User: The target is the RTX toxin-activating lysine-acyltransferase from a Nitrospirota bacterium.

Target sequence: MRHASDIRRTVMTDQRPTDRVSAPEGDRMPSRSGGENQETAAAAVNAALLGEIAWLMMRSPVHRHLFLADLEWLVAPPLKLKQFRLFRRDRVPVAFVSWGLLTDEVEQRVVNGVWRLQPGDWKAGDRLWVVDVVAPYGGLDAITEDLRKRVFPDRTFKVLRPASEGGRPFVEELRGVQVT

Starting minibinder: SDEAYRMLTPEEQREFRRFLEARAAVLRREAPRDALARAQLRTAEELLELLASPEGQYFNRLGRSHVAKLKEYLAA

Expert: All the structures and binding changes discussed here are computed predictions, not measurements.

User: State how replacing the binder's glutamate 55 with aspartate alters the interaction.

Expert: It leaves the predicted interaction about the same. Glu55, in helix 3, rests against the target's Leu140. The shorter aspartate keeps the charge but only grazes target Leu140 and Pro162, and the pose shifts. Close contact with Leu140 seems to matter little here. The starting design remains the template.

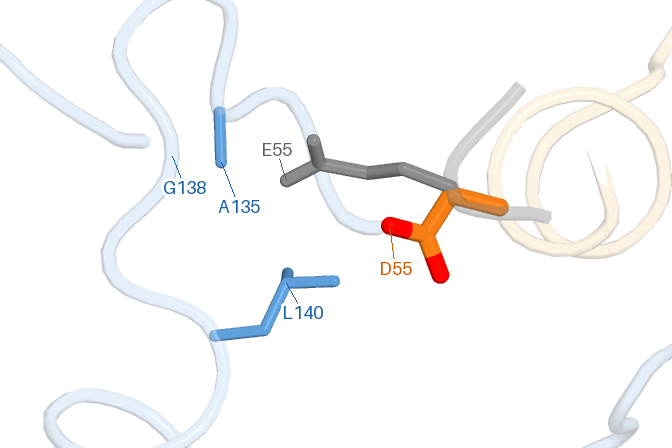
Glutamate 55 to aspartate, with the old side chain in gray, the new one in orange, and target Ala135, Gly138 and Leu140 in blue. Dashes in these pictures mark polar contacts in a single prediction; the text counts only contacts that most of the models share.

User: What happens to binding if we go with tyrosine 5 to asparagine?

Expert: It is predicted to improve. In the binder's opening loop, Tyr5 hydrogen-bonds to target Asp70 and lies against Trp73 and Arg116, whereas asparagine keeps only Arg116. The binder shifts, bringing its Leu50 against target Pro61 and its Glu55 against target Val62, while some other contacts lapse. The benefit may come from this reseating. This mutant becomes the template.

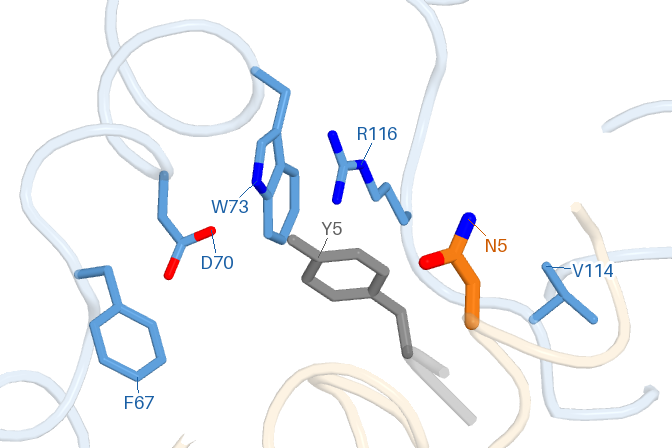
Tyrosine 5 to asparagine, with target Asp70, Trp73 and Arg116.

User: Is the lysine 69 to tyrosine mutant a stronger binder?

Expert: No, it is modelled as weaker. Both side chains lean on target Phe67 from helix 4, but the pose moves and binder Asp2 loses its salt bridge to target Arg109. The local contact doesn't explain the decline, though the lost charge or the movement might. Lys69 stays.

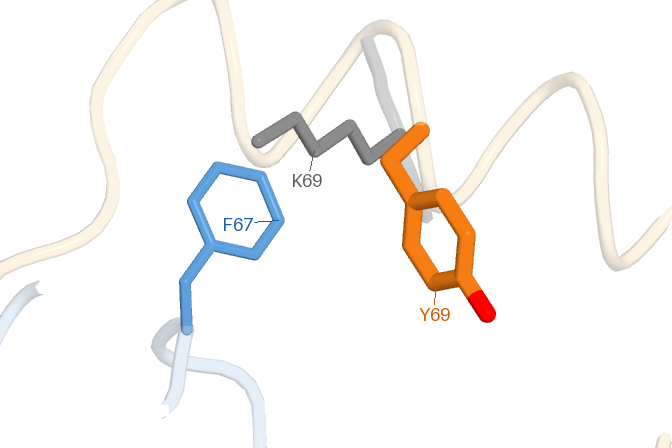
Lysine 69 to tyrosine beside target Phe67, with the old binder laid onto the new pose.

User: What is your best estimate for glutamine 57 to glutamate with leucine 62 to arginine: does it strengthen, weaken or preserve binding?

Expert: It roughly preserves it, by this estimate. Binder Gln57 hydrogen-bonds to the target backbone at Ala163 and Gly167, and glutamate loses those bonds. Binder Arg62 gives up leucine's contact with target Trp73 but bonds to the backbone of target Val62. Gain and loss may offset each other, and the template is unchanged.

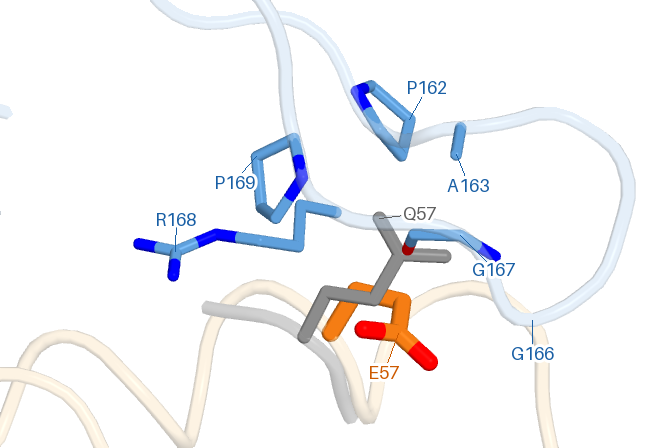
Glutamine 57 to glutamate, with target Pro162, Ala163, Gly167 and Pro169.

User: Categorise asparagine 5 to serine plus lysine 69 to leucine: affinity-enhancing, affinity-reducing or affinity-neutral.

Expert: Strongly affinity-reducing, in the prediction. Binder Asn5 sits against target Arg116, while serine only skims the stretch from Gly113 to Arg116. Binder Leu69 still meets target Phe67 but carries no charge. The pose shifts, and binder Asp2 parts from target Arg109 and Val114, suggesting a loosened opening loop. Either replacement could be responsible, and neither is kept.

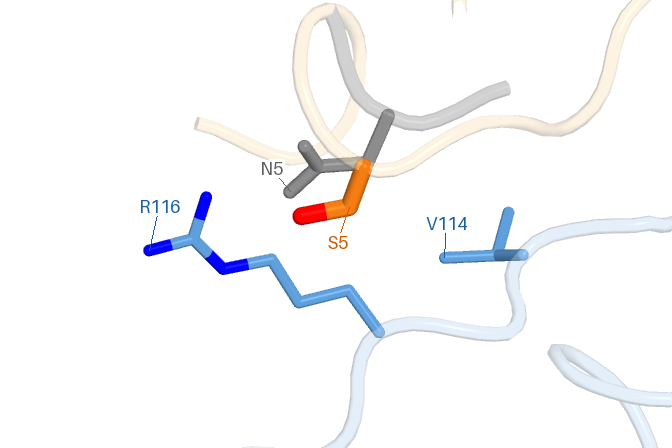
Asparagine 5 to serine, with target Val114 and Arg116.

User: How does tyrosine 58 to methionine with leucine 70 to glutamate alter the interaction?

Expert: The computed interaction is diminished. Binder Met58 still lies along target Leu160, Arg161 and Pro162, but lacks tyrosine's contact with Val62 and its hydrogen bond to the Leu160 backbone. Binder position 70 trades a nonpolar contact with target Phe67 for a hydrogen bond to His65. The effects can't be separated, and the template stands.

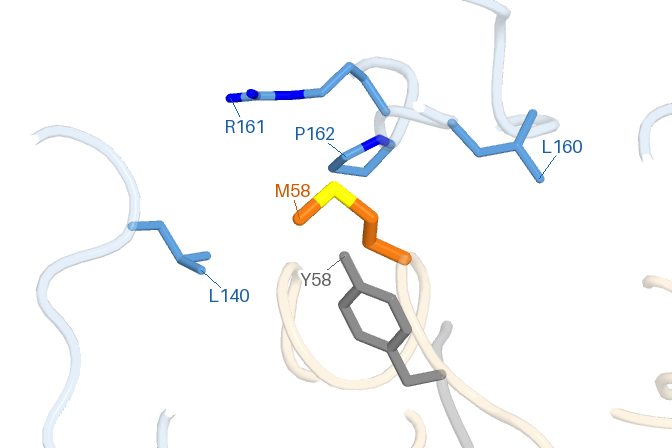
Tyrosine 58 to methionine near target Leu160, Arg161 and Pro162, with the old binder laid onto the new pose.

User: What happens if we pair glutamine 57 to serine with tyrosine 58 to methionine?

Expert: Predicted binding improves. Binder Ser57 keeps the hydrogen bond to the target's Ala163 backbone, and binder Asn60 takes over bonding to target Gly167. Met58 lacks tyrosine's hydrogen bond but retains its nonpolar contacts and adds target Pro169. A small polar residue beside a flexible hydrophobic one may fit this target loop better, though neither can be credited alone. Both enter the template.

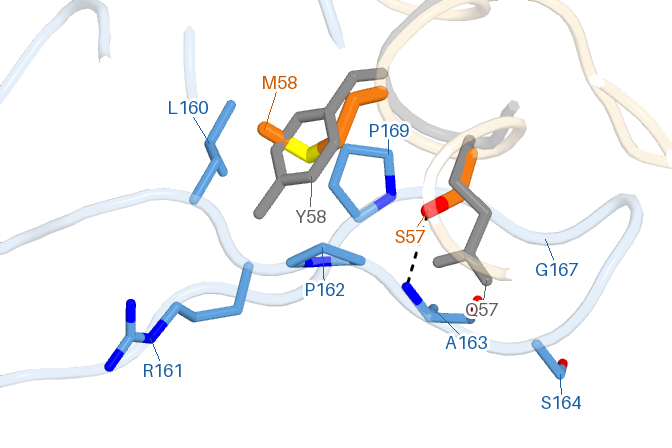
Glutamine 57 to serine and tyrosine 58 to methionine, with target Leu160, Pro162, Ala163 and Pro169.

User: Does leucine 62 to phenylalanine with lysine 69 to arginine make a stronger binder?

Expert: Yes, it is predicted to be stronger. Binder Leu62 touches only target Leu66, while the larger ring also reaches target Val62 and Trp115, plausibly filling a hydrophobic hollow. Binder Arg69 keeps the contact with target Phe67 and adds a salt bridge to Asp70. Either or both may help, and both join the template.

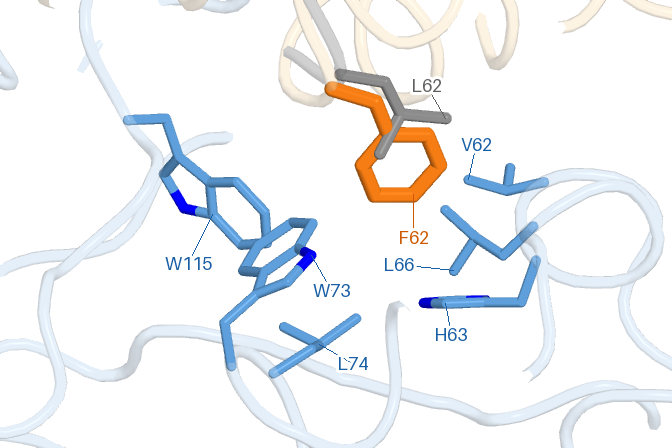
Leucine 62 to phenylalanine, with target Val62, Leu66, Trp73 and Trp115.

User: Would you estimate that glutamine 13 to aspartate strengthens, weakens or preserves binding?

Expert: It weakens it, by this estimate. Gln13, in the binder's first helix, just brushes target Gly166 and Gly167, and aspartate makes no lasting contact. Binder Met7 and Ser57 also lose target Arg168, and binder Asn60 loses its bond to Gly167. Glutamine may support the hold on this loop indirectly, and it stays.

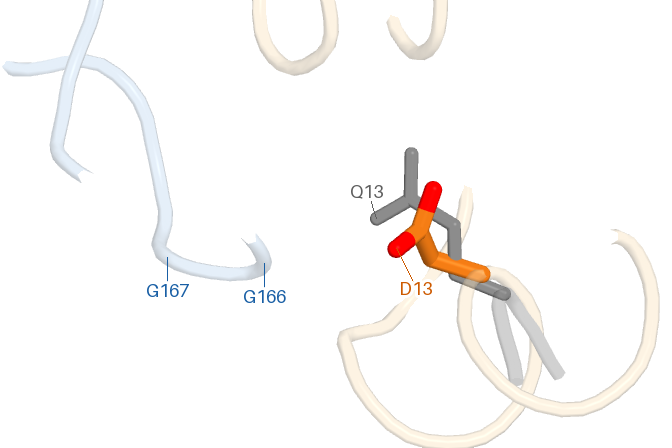
Glutamine 13 to aspartate, with target Gly166 and Gly167.

User: Categorise the effect on affinity of arginine 38 to alanine with serine 57 to glutamate.

Expert: Affinity-reducing, as modelled. Binder position 38 has no settled contact either way. Glu57 touches target Pro162 but loses serine's bond to Ala163, and binder Met58 comes away from target Leu160, Arg161 and Pro169. The longer, charged side chain may unseat its neighbour, although an indirect effect of Ala38 is possible. Neither is adopted.

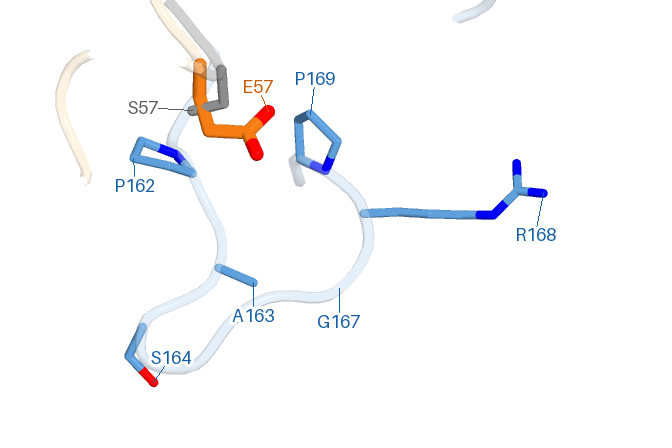
Serine 57 to glutamate, with target Pro162, Ala163, Arg168 and Pro169.

User: State how leucine 51 to tyrosine with serine 57 to tyrosine alters the interaction.

Expert: The predicted interaction is diminished. Neither side chain at binder position 51 engages the target steadily. Tyr57 lies against target Arg161, Pro162 and Pro169 without the Ala163 bond, while binder Met58 loses Arg161 and Pro169. The ring may be competing with methionine for the same surface. The template is unchanged.

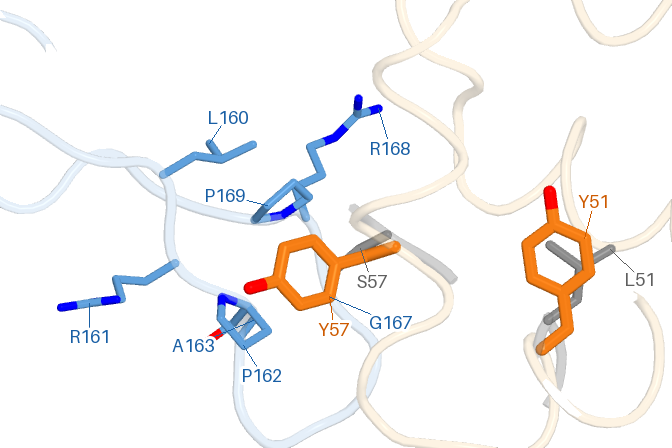
Serine 57 to tyrosine and leucine 51 to tyrosine, with target Arg161, Pro162 and Pro169.

User: What happens to binding with arginine 42 to tyrosine and serine 57 to leucine?

Expert: It is expected to get much weaker. In the template, binder Arg42 sits near the like-charged target Arg64, and binder Ser57 makes a hydrogen bond that leucine's side chain cannot. The mutant can't be placed reliably on the target, so there are no trustworthy new contacts to explain the drop. It is set aside.

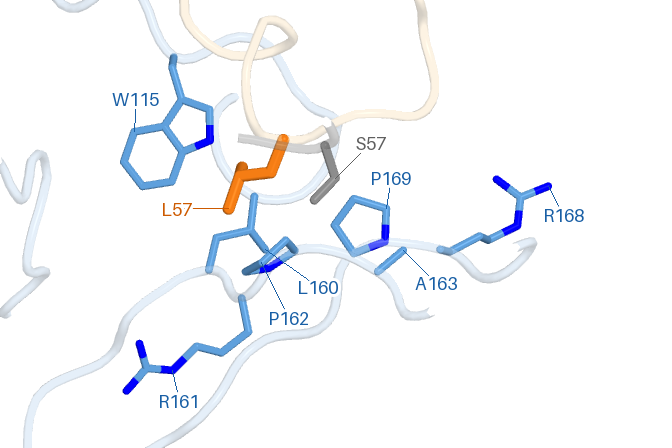
Serine 57 to leucine, with target Pro162, Ala163, Arg168 and Pro169.

User: Is the mutant with arginine 69 to leucine and leucine 70 to glutamate a stronger binder?

Expert: No, it is computed to be weaker. Binder Leu69 keeps touching target Phe67 but forfeits the salt bridge to Asp70. Binder Glu70 only grazes target His65 and Phe67, where leucine rests against the Phe67 ring. Both losses plausibly loosen helix 4, so Arg69 and Leu70 remain.

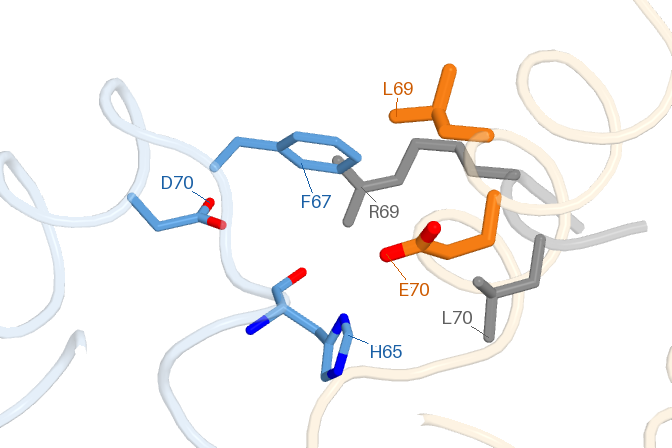
Arginine 69 to leucine and leucine 70 to glutamate, with target His65, Phe67 and Asp70.

User: What is your best estimate for proline 54 to tyrosine with arginine 61 to phenylalanine?

Expert: It greatly weakens binding, by this estimate. Binder Arg61 forms a salt bridge with target Asp132, bonds to the Val131 backbone and lies against Trp115 and Leu160. Phenylalanine manages only a glancing touch on Asp132. Binder Tyr54 makes firmer contact with target Pro162 than proline does. Losing arginine's network is the likelier cause, though it isn't isolated. Neither replacement is kept.

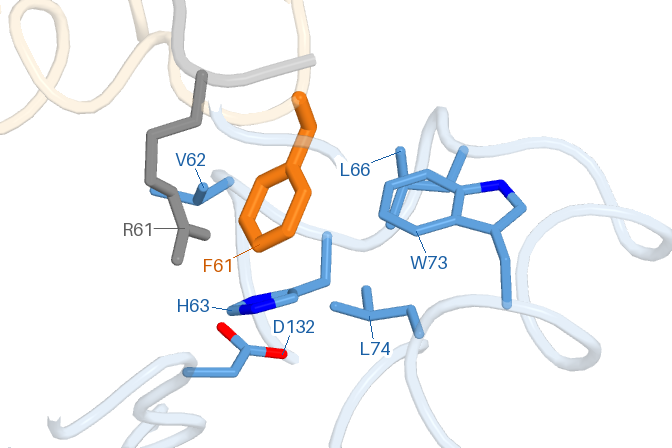
Arginine 61 to phenylalanine with target Val62, Leu66 and Asp132, the old binder laid onto the new pose.

User: How would you categorise leucine 36 to isoleucine with phenylalanine 62 to tyrosine?

Expert: Affinity-reducing, in the prediction. Binder position 36 makes no persistent contact in either form. Tyr62 keeps target Val62 and Leu66 but loses Trp115, so the added hydroxyl may suit this hydrophobic site poorly. Ile36 could also act through the binder's fold. The template stands.

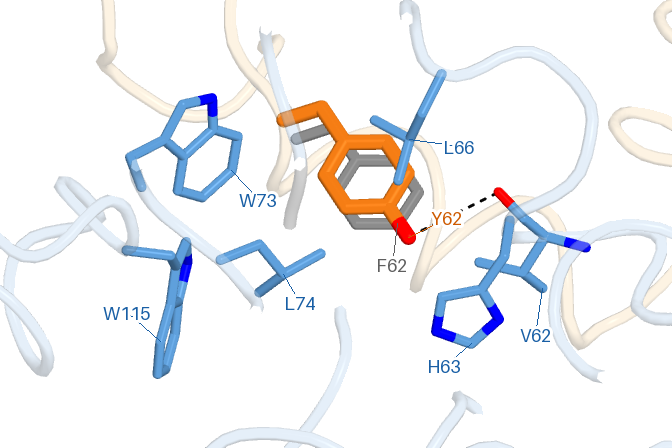
Phenylalanine 62 to tyrosine, with target Val62, Leu66 and Trp115.

User: How does methionine 7 to lysine with glutamate 46 to glutamine alter the interaction?

Expert: The modelled interaction is sharply diminished. Binder Lys7 keeps the backbone hydrogen bond with target Gly113 but loses methionine's contacts with Arg168 and Pro169, perhaps through repulsion by the arginine. Binder Gln46 still bonds to target His65 but, being neutral, loses the salt bridge to Arg64. Both charge changes may contribute, and neither is carried forward.

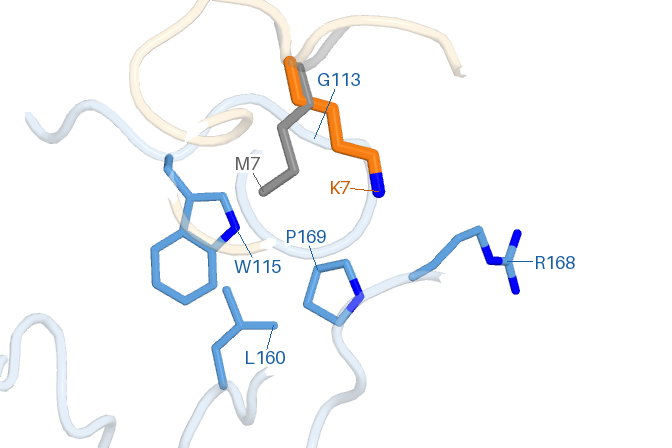
Methionine 7 to lysine, with target Gly113, Arg168 and Pro169.

User: What happens if we go with leucine 51 to alanine and glutamate 55 to arginine?

Expert: Predicted binding gets much weaker. Binder Glu55 rests on target Val62, whereas arginine finds no stable partner, and binder Ser57 loses its hold on target Ala163 and Arg168. Position 51 has no steady contact before or after. The charge reversal or lost packing within the binder could be responsible, but the contacts don't settle it. The template is retained.

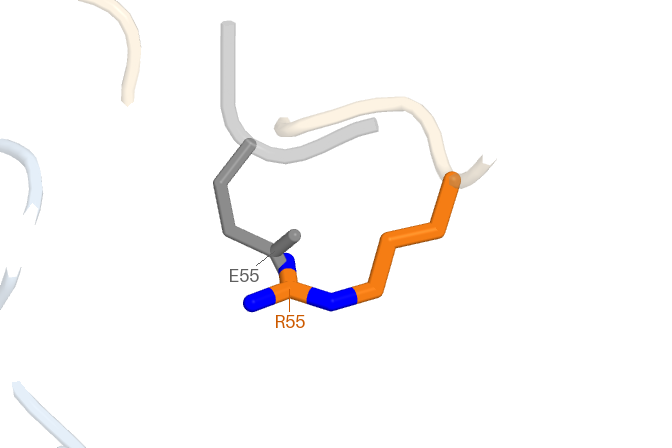
Glutamate 55 to arginine, with the old binder laid onto the new pose and no target residue near enough to draw.

User: Which design comes out best overall?

Expert: The current template, which is predicted to bind far better than the start. It carries tyrosine 5 to asparagine, glutamine 57 to serine, tyrosine 58 to methionine, leucine 62 to phenylalanine and lysine 69 to arginine.

Its sequence: SDEANRMLTPEEQREFRRFLEARAAVLRREAPRDALARAQLRTAEELLELLASPEGSMFNRFGRSHVARLKEYLAA

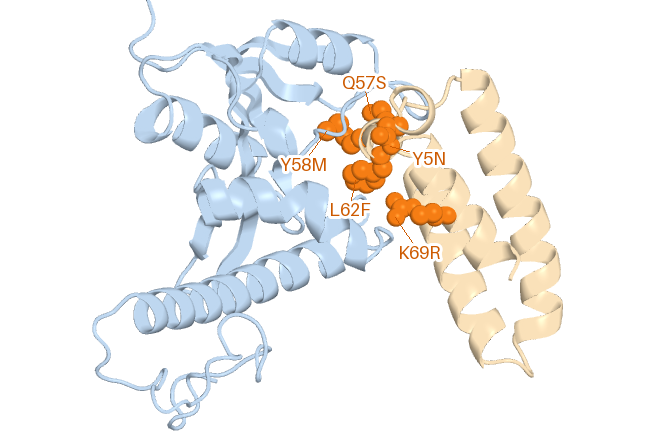
The final complex, with the target in pale blue, the binder in pale orange and side chains that differ from the start as orange spheres.

User: What does this target want from a binder?

Expert: The predictions favor an interface centred on helix 3. Arginine at binder position 61 pairs with target Asp132, phenylalanine at 62 meets target Val62, Leu66 and Trp115, and methionine at 58 spreads over target Leu160 to Pro162 and Pro169. Beside that methionine, position 57 does best with a small hydrogen-bond donor for the target's Ala163 backbone.

Around this core, they favor an acid at binder position 46 for target Arg64, arginine at 69 for target Phe67 and Asp70, and a hydrophobic residue at 70 for Phe67. In the binder's opening loop, they prefer asparagine at 5 and methionine at 7.

They disfavor bulkier replacements for Ser57, phenylalanine at 61, tyrosine at 62, uncharged residues at 69, acids at 13 or 70, and positive charges at 7 or 55. Most of these preferences come from paired replacements, so each position's share remains an inference.